The target is Transcription regulator PadR N-terminal domain-containing protein, from Bacillota.

Target sequence: MPREQFQNLTEPMYYILISLIEERCGVDIMASVEEISKGRVKVGPGTLYALLGRFEKEGIIRETEVVGRKRSYIITNKGLEILKDEYNRLILLVEDGKSFLGGYNNGIGK

Starting binder, a 68-residue minibinder: SVRALFEELQRLIRDDADLDLIYPAFGEFMDAKFEARATGSGEPPAVLEDMSRRAQREFMEWLHRPPQ

Here is the predicted structure of the unmutated complex.
């Protein structure tokens, strides 16, 4: 399978990229993902650093600086476009699902 | 192989190699482990998970060592 092809973001990928709208090192990314997701998503070092390597190879993030042994990263313009596209895709999924899942009672004429 | 990548990562960490070698080695090991788990190829799952836990612990310990 061509792993360099852009596909829908997995949930960890989504939160990692959100966390990298600001410059962060890997330890801070793990903390940020857990905080942003309210504990629903936790990313361990193995998954994180494998994904960071893939994102960097694809130009989705870039290294900004190294302090001691810690590399910091930030999202690129390409990465931000991917993130925005995924956000919009999720909005459409929610909108498409509303009428079938019965989550809306249109109380306006009630 | 997953084991060869694990052993290379351990060697690089033991030698306190340049971080430009250690970071990719960790990522490559983890990618290979994920692939082996997904395909059922190579080492048994319990062995793969043991190597993974050890690699993650050793990488994080290396990452947090004080600079010299």
């Amino acid at each position: 399978m061509p792993r360099e092809q852009f596909q829908n973001l997995t949930e960890p990928m989504y939160y990692i990229l959100i966390s990298l709208i600001e410059e962060r090192c890997g330890v801070d990314i793990m903390a940020s993902v857990e905080e942003i997701s309210k504990g629903r998503v936790k990313v361990g070092p193995g998954t994180l650093y494998a994904l960071l390597g893939r994102f960097e190879k694809e130009g989705i993030i870039r290294e900004t600086e190294v302090v001691g042994r810690k590399r910091s990263y930030i999202i690129t313009n390409k990465g931000l476009e991917i993130l925005k596209d995924e956000y919009n895709r999720l909005i459409l999924l929610v909108e498409d699902g509303k009428s079938f899942l019965g989550g809306y009672n249109n109380g306006i004429g009630k | 192989s997953v084991r060869a990548l694990f052993e290379e990562l351990q060697r690089l960490i033991r030698d306190d190699a340049d971080l430009d070698l250690i970071y990719p080695a960790f990522g490559e090991f983890m990618d290979a482990k994920f692939e082996a788990r997904a395909t059922g190829s190579g080492e048994p799952p319990a062995v793969l998970e043991d190597m993974s836990r050890r690699a993650q612990r050793e990488f994080m310990e290396w990452l947090h060592r004080p600079p010299q």

Every structure and every effect on binding described here is computed by a structure prediction model, so treat them as reasonable guesses, not measurements.

The first trial is D16W + G27W. Asp16 sits in the loop before the binder's second helix and forms a salt bridge with the target's Arg69. Gly27, on that helix, only grazes the target's Tyr49 and Ala50. Seemingly, the variant's affinity for the target is far lower than that of the parent sequence, which therefore stays in place. The model finds no placement it trusts, so there are no new contacts to read. One likely factor is that tryptophan cannot replace the negative charge facing Arg69.

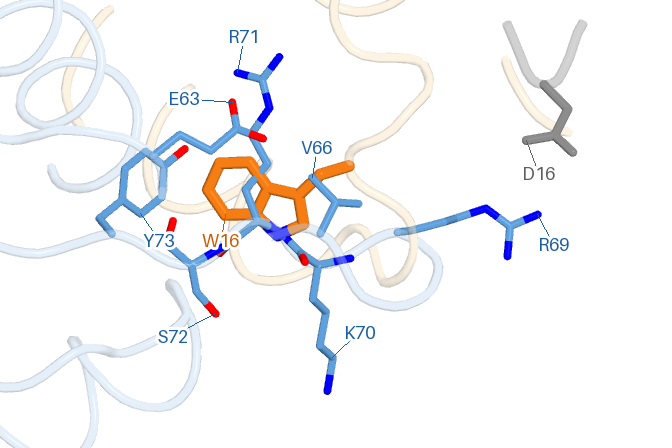
D16W laid onto the parent's pose, with the old side chain in gray, the new one in orange and target residues, including Arg69 and Arg71, in blue. Dashes in these pictures mark polar contacts in a single prediction; only those that persist from model to model count as bonds in the text.

Next comes Y23M + Q56L + R65K. Tyr23, on helix 2, lies against the target's Tyr49 and Arg71, and its side chain hydrogen-bonds to the backbone of Arg69 and Arg71. Gln56, on helix 3, bonds through its side chain to the backbone of Gly46. Arg65, in the loop after helix 3, rests on Arg69 despite their like charges and bonds to it through its own backbone. The predicted affinity class is badly compromised, and the parent sequence is kept. No reliable pose emerges. Methionine and leucine cannot make the side-chain hydrogen bonds of the residues they replace, which may contribute.

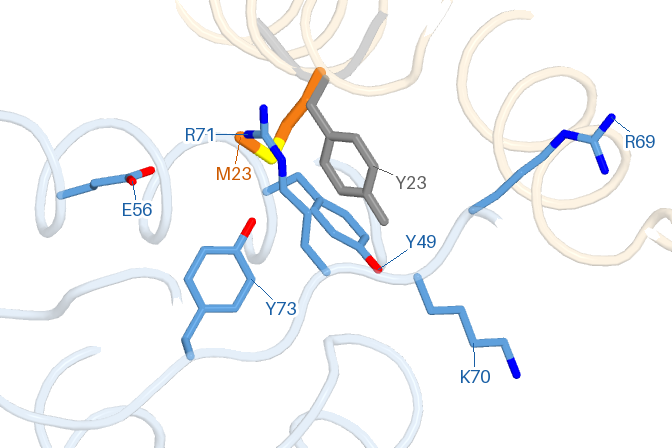
Y23M laid onto the parent's pose, near the target's Tyr49, Arg69 and Arg71.

The third trial combines D16E + F59E + R65K. Asp16 and Arg65 both work against the target's Arg69, as before, while Phe59, on helix 3, stacks its bulk against the target's Tyr49. After these substitutions, the binder is predicted to hold on to the target far more loosely than the parent sequence does, and none is carried forward. The new interface can't be read with any confidence. D16E keeps the negative charge, so a more plausible problem is F59E, which puts a charged side chain where an aromatic one met Tyr49.

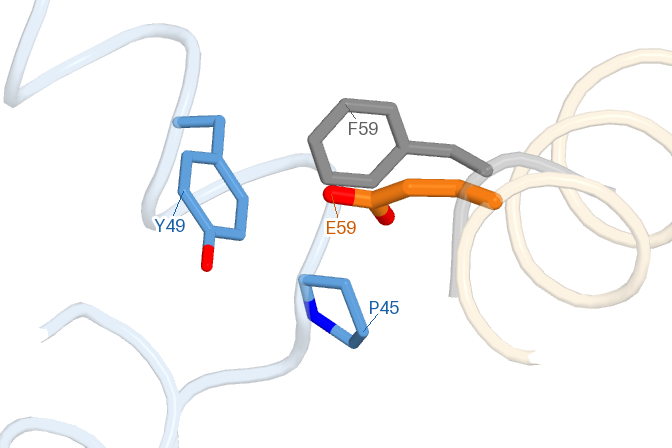
F59E laid onto the parent's pose, beside the target's Pro45 and Tyr49.

Now D20L + Y23F. Asp20, on helix 2, pairs with the target's Arg71, though it also sits near the like-charged Glu63. Tyr23 has the contacts already described. Per the model, the pair probably impairs recognition of the target severely, and the parent sequence stands. Again the pose is too uncertain to interpret. Leucine removes a charge that Arg71 could use, and phenylalanine keeps the ring of Tyr23 but lacks its hydroxyl; either loss could matter.

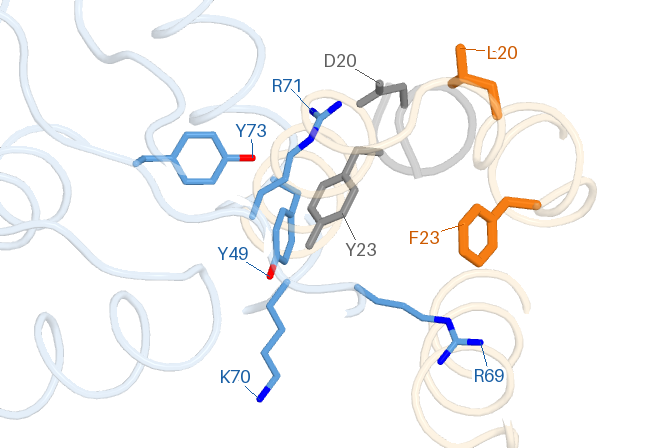
Y23F and D20L laid onto the parent's pose, near the target's Tyr49, Arg69 and Arg71.

L19F + E35R + L63N follows. Leu19, on helix 2, nestles against the target's Val66, Arg69 and Arg71. Leu63, on helix 3, covers Arg69 and Lys70. Glu35, also on helix 2, has no lasting contact with the target. On this prediction, the three substitutions would make binding much weaker, so the parent sequence is unchanged. The model offers no dependable view of the new side chains. Swapping greasy Leu63 for polar asparagine may cost some packing, but the trial cannot single it out.

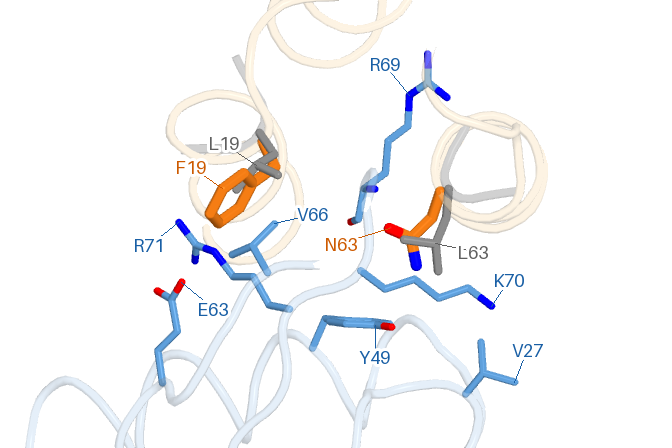
L19F and L63N laid onto the parent's pose, near the target's Val66, Arg69 and Lys70.

Here D31L + L63V is examined. Asp31, on helix 2, forms a salt bridge with the target's Arg54, and Leu63 lies over Arg69 and Lys70. Binding to the target is predicted to be enhanced, and both substitutions enter the parent sequence. Leu31 gives up the salt bridge but now packs against the target's Ala50 and Arg54. Val63 keeps its two neighbors and adds the target's Val27. The extra nonpolar contact may outweigh the lost charge pair, although the two changes are not separated.

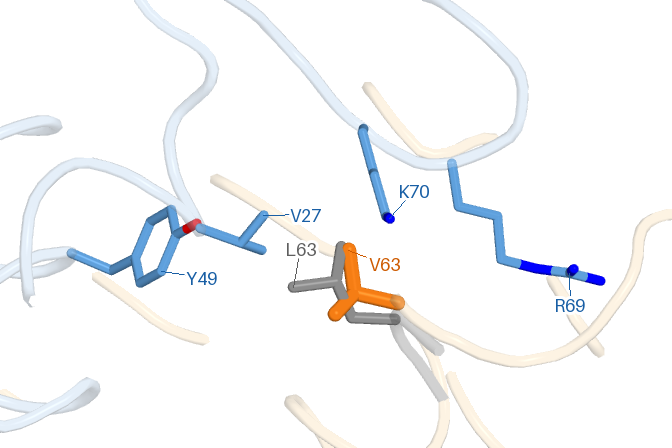
L63V near the target's Val27, Arg69 and Lys70.

With that new parent, the next trial is G27V + L48R. Gly27 still only brushes the target's Tyr49 and Ala50, and Leu48, on helix 3, has no steady contact with the target. Seemingly, the variant's affinity is far lower than the parent's, and neither substitution is kept. There is no trustworthy pose, and the parent's contacts don't explain so large a drop.

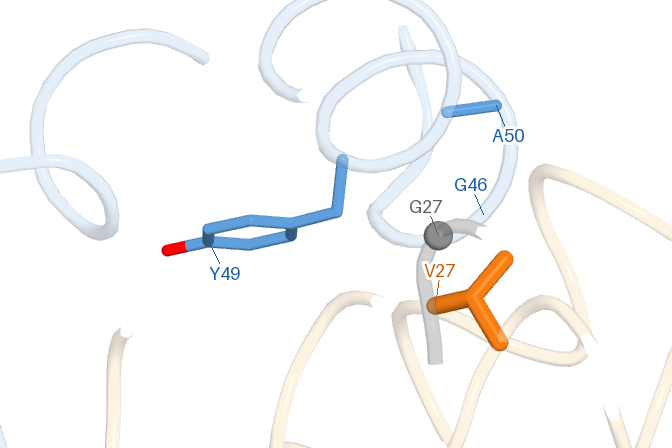
G27V laid onto the parent's pose, near the target's Gly46, Tyr49 and Ala50.

L19I + H64E comes next. Leu19 packs against the target's Val66, Arg69 and Arg71; His64, on helix 3, sits against the target's Val27. The predicted affinity class is essentially unaltered, so the parent sequence stays as it is. Ile19 keeps all of Leu19's contacts, as its similar size and greasiness would suggest. Glu64 trades the Val27 contact for a salt bridge with the target's Lys70. Meanwhile the binder's Met60 loses the target's Met30, and Val63 loses Val27 and Arg69, which may offset the new charge pair.

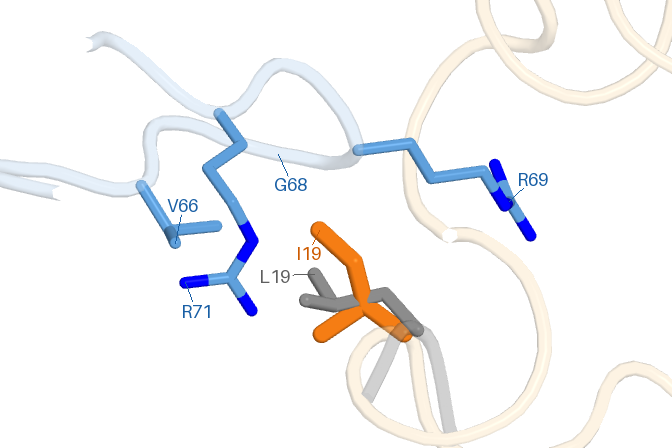
L19I near the target's Val66, Arg69 and Arg71.

Then D16N + Q56W + Q68K. Asp16 holds its salt bridge with the target's Arg69, Gln56 bonds to the backbone of Gly46 and packs there, and Gln68, at the binder's end, skims Arg69. After the change, the binder is predicted to grip the target far more loosely than the parent sequence does, and the parent remains. The interface is left unresolved. Asparagine is close to aspartate in size but neutral, so the lost charge is one candidate cause among the three substitutions.

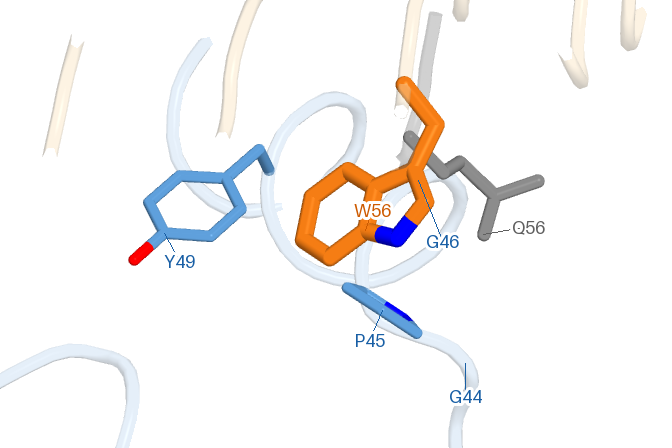
Q56W near the target's Pro45, Gly46 and Tyr49.

G27V returns, this time as G27V + R53Q. Gly27 has its light touch on the target's Tyr49 and Ala50; Arg53, on helix 3, makes no steady contact with the target. Per the model, this combination probably impairs recognition of the target heavily, and it is not adopted. Its pose is not dependable either. As with the earlier G27V pairing, the contacts give no clear reason.

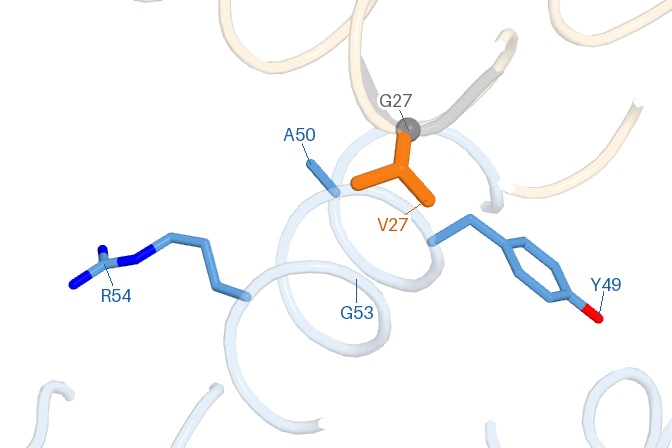
G27V laid onto the parent's pose, near the target's Tyr49, Ala50 and Arg54.

Another combination is E8R + G27V + H64E. Glu8, on helix 1, doesn't contact the target, Gly27 barely reaches Tyr49 and Ala50, and His64 rests on the target's Val27. On this prediction, binding would be stronger, and all three substitutions join the parent sequence. Arg8 still touches nothing on the target. The binder's Val27 now packs against Tyr49, and Glu64 forms a salt bridge with Lys70. Asp20 is no longer crowded by the target's like-charged Glu63, while Leu31 and Phe34 lose Ala50. The added nonpolar contact and charge pair probably help, but their shares are unknown.

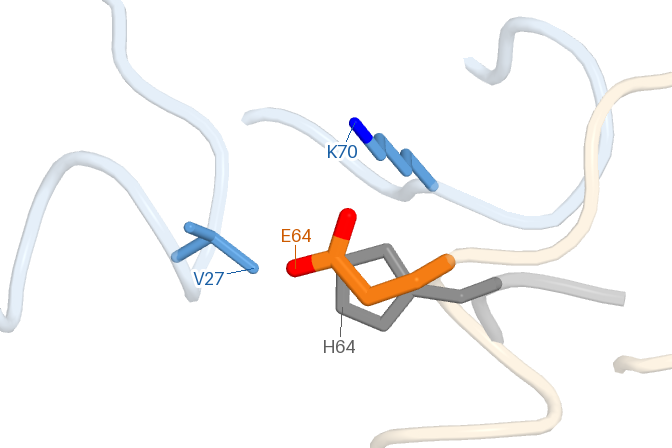
H64E near the target's Val27 and Lys70.

P24D + K33F is examined next. Both residues are on helix 2, and neither has a steady contact with the target. Binding is nonetheless predicted to be enhanced, and both substitutions are carried forward. Asp24 and Phe33 make no steady target contact either, so the interface does not explain the gain.

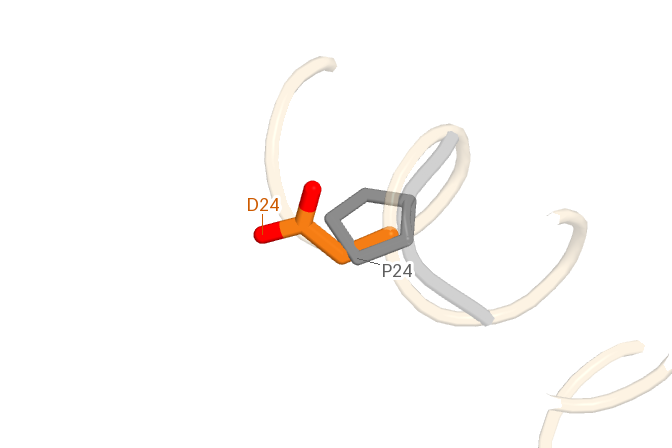
P24D, with no target residue close enough to be drawn.

Y23E + F59I + Q56R revisits three interface positions. Tyr23 packs on the target's Tyr49 and Arg71 and bonds to the backbone of Arg69 and Arg71, Phe59 packs on Tyr49, and Gln56 bonds to the backbone of Gly46. Seemingly, the variant's affinity is far below that of the parent sequence, which is retained. The new contacts cannot be trusted. The aromatic rings of Tyr23 and Phe59 both disappear beside Tyr49, a plausible part of the loss.

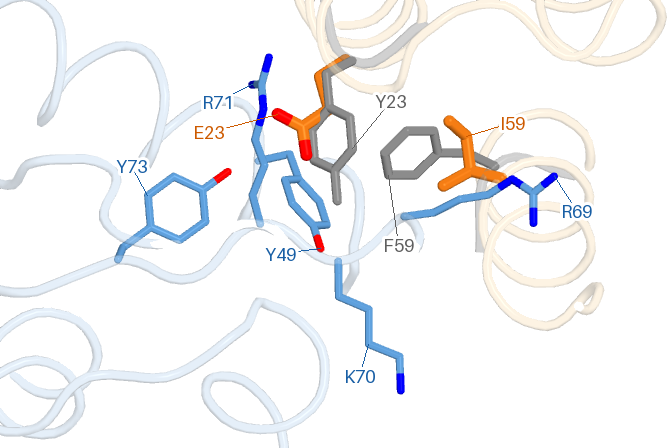
Y23E and F59I laid onto the parent's pose, near the target's Tyr49, Arg69 and Arg71.

In F26S + V63H, Phe26, on helix 2, fills space against the target's Pro45, Gly46 and Tyr49, while Val63 now makes only slight contact with Arg69 and Lys70. The predicted affinity class is strongly compromised, and the parent sequence holds. No convincing pose is available. Serine is small and polar, so it probably cannot replace the broad nonpolar surface of Phe26.

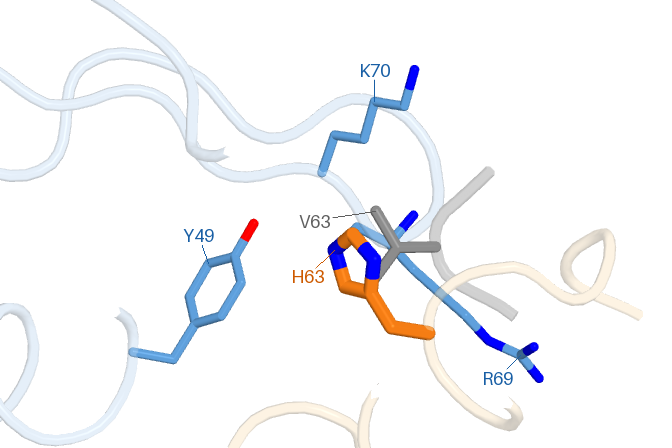
V63H near the target's Tyr49, Arg69 and Lys70.

M60F + E64W changes two helix 3 neighbors. The binder's Met60 packs on the target's Met30 and Pro45; Glu64 touches Val27 and pairs with Lys70. After these substitutions, the binder is expected to hold on far more loosely than the parent sequence does, so neither is kept. Phe60 contacts Val27 instead of Met30 and Pro45. Trp64 reaches the target's Cys25, Val27 and Lys70, but without the salt bridge. Phe34 gains Ala50 and the backbone of Trp62 gains a hydrogen bond to Arg69, while Arg65 no longer packs there. The lost charge pair may weigh more than the added bulk.

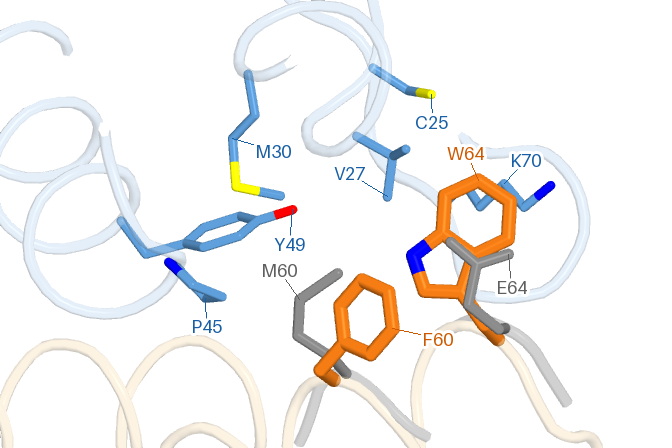
M60F and E64W near the target's Val27, Met30, Pro45 and Lys70.

The next set is L19Y + V63L + P67D. Leu19 packs on the target's Arg69 and Arg71, Val63 touches Arg69 and Lys70 lightly, and Pro67, in the last loop, grazes Gly68 and Arg69. Per the model, the set probably impairs recognition of the target greatly, and the parent sequence is unchanged. Tyr19 keeps its arginine neighbors, Leu63 packs on Arg69, and Asp67 makes the same faint contacts as proline. The binder's Tyr23, however, loses its hydrogen bonds to the backbone of Arg69 and Arg71 and gains one to the target's Tyr73, and Met60 loses Met30. Those disturbed contacts may matter more than the local gains.

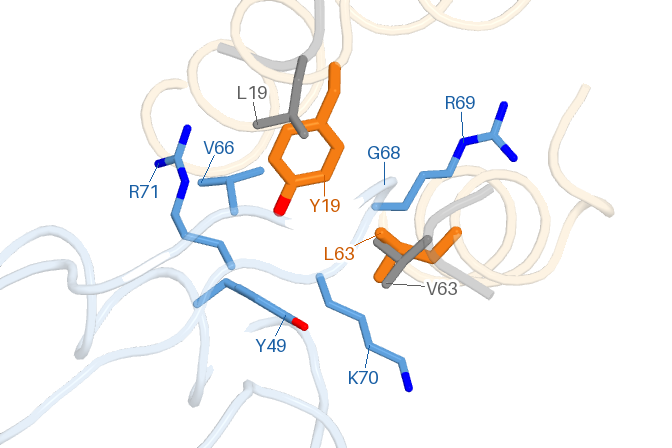
L19Y and V63L near the target's Val66, Arg69, Lys70 and Arg71.

D16S + M60F pairs a loop position with a helix 3 position. Asp16 has its salt bridge with the target's Arg69, and Met60 packs on Met30 and Pro45. On this prediction, binding would be much weaker, and the parent sequence stays. Ser16 has no steady target contact. Phe60 keeps Met30 and gains Val27 but loses Pro45. Trp62's backbone gains a hydrogen bond to Arg69, while Arg65 loses its packing there. The missing charge at position 16 is a likely contributor.

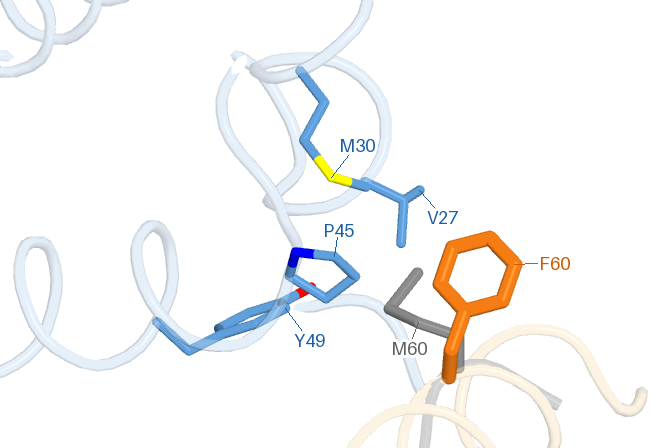
M60F near the target's Val27, Met30 and Pro45.

Finally, F26I + V27F + F59T is examined. Phe26 packs on the target's Pro45, Gly46 and Tyr49, and both Val27 and Phe59 of the binder pack on Tyr49. Binding is predicted to be greatly diminished, and none of the three is adopted. Ile26 keeps only Tyr49, Phe27 shifts to Ala50 and Gly53, and Thr59 still touches Tyr49. Leu19 gains Val66 and Met30 gains Ala50, yet this doesn't rescue the prediction. The smaller side chains at 26 and 59 probably cover less nonpolar surface.

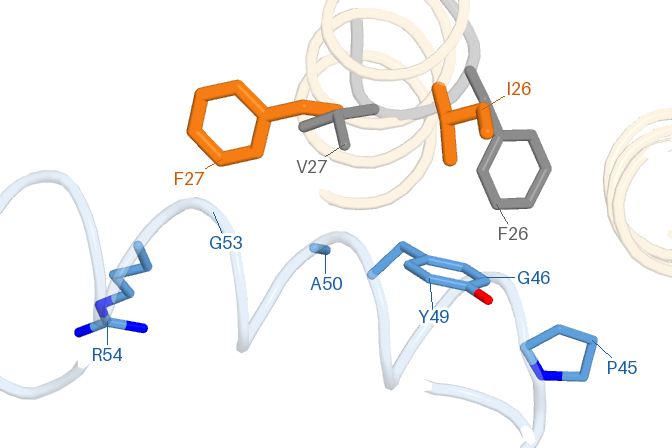
V27F and F26I near the target's Pro45, Gly46, Tyr49 and Ala50.

The best design is therefore the parent sequence reached with P24D + K33F, which also carries E8R, G27V, D31L, L63V and H64E. It is predicted to bind far better than the starting binder.

Final binder sequence: SVRALFERLQRLIRDDADLDLIYDAFVEFMLAFFEARATGSGEPPAVLEDMSRRAQREFMEWVERPPQ

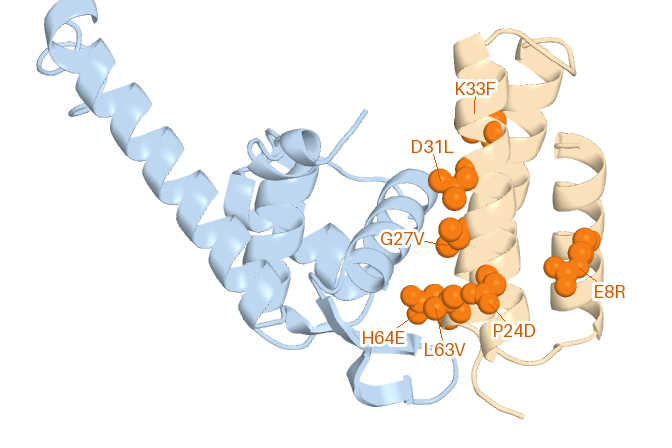
The whole final complex, with the target in pale blue, the binder in pale orange and the side chains that differ from the start as orange spheres.

What does this target want from a binder? The predictions favor two kinds of surface working together. Against the target's Pro45, Gly46, Thr47 and Tyr49, they favor a nonpolar helix 2 face built from Phe26, Val27, Met30 and Phe34, joined by Phe59 and Met60 from helix 3. Large aromatic side chains look best at 26 and 59, where every smaller or charged replacement appears in a losing combination. Position 27 seems to suit a modest valine, but only in some company: G27V falls in two pairings and rises in a third. M60F loses both times it is tried, each time with a partner.

Against the basic stretch Arg69, Lys70 and Arg71, the predictions favor acidic side chains at 16, 20 and 64. Neutral replacements at 16 all sit in losing sets, and so does glutamate, so charge alone may not be enough. H64E is neutral in one combination and part of a gain in another. Tyr23 appears to need both its ring and its hydroxyl, and Gln56 a side chain that can bond to Gly46's backbone; no substitute at either position succeeds. Leu19 tolerates isoleucine, while the aromatic versions fall in losing groups.

So the advice is to avoid stripping negative charge that faces the arginines and lysine, putting charge or small polar groups against Tyr49, and trading away Tyr23 or Gln56. Most substitutions were tested together, so these are leanings, not isolated effects. The gain from P24D + K33F is a reminder that the contacts do not account for everything.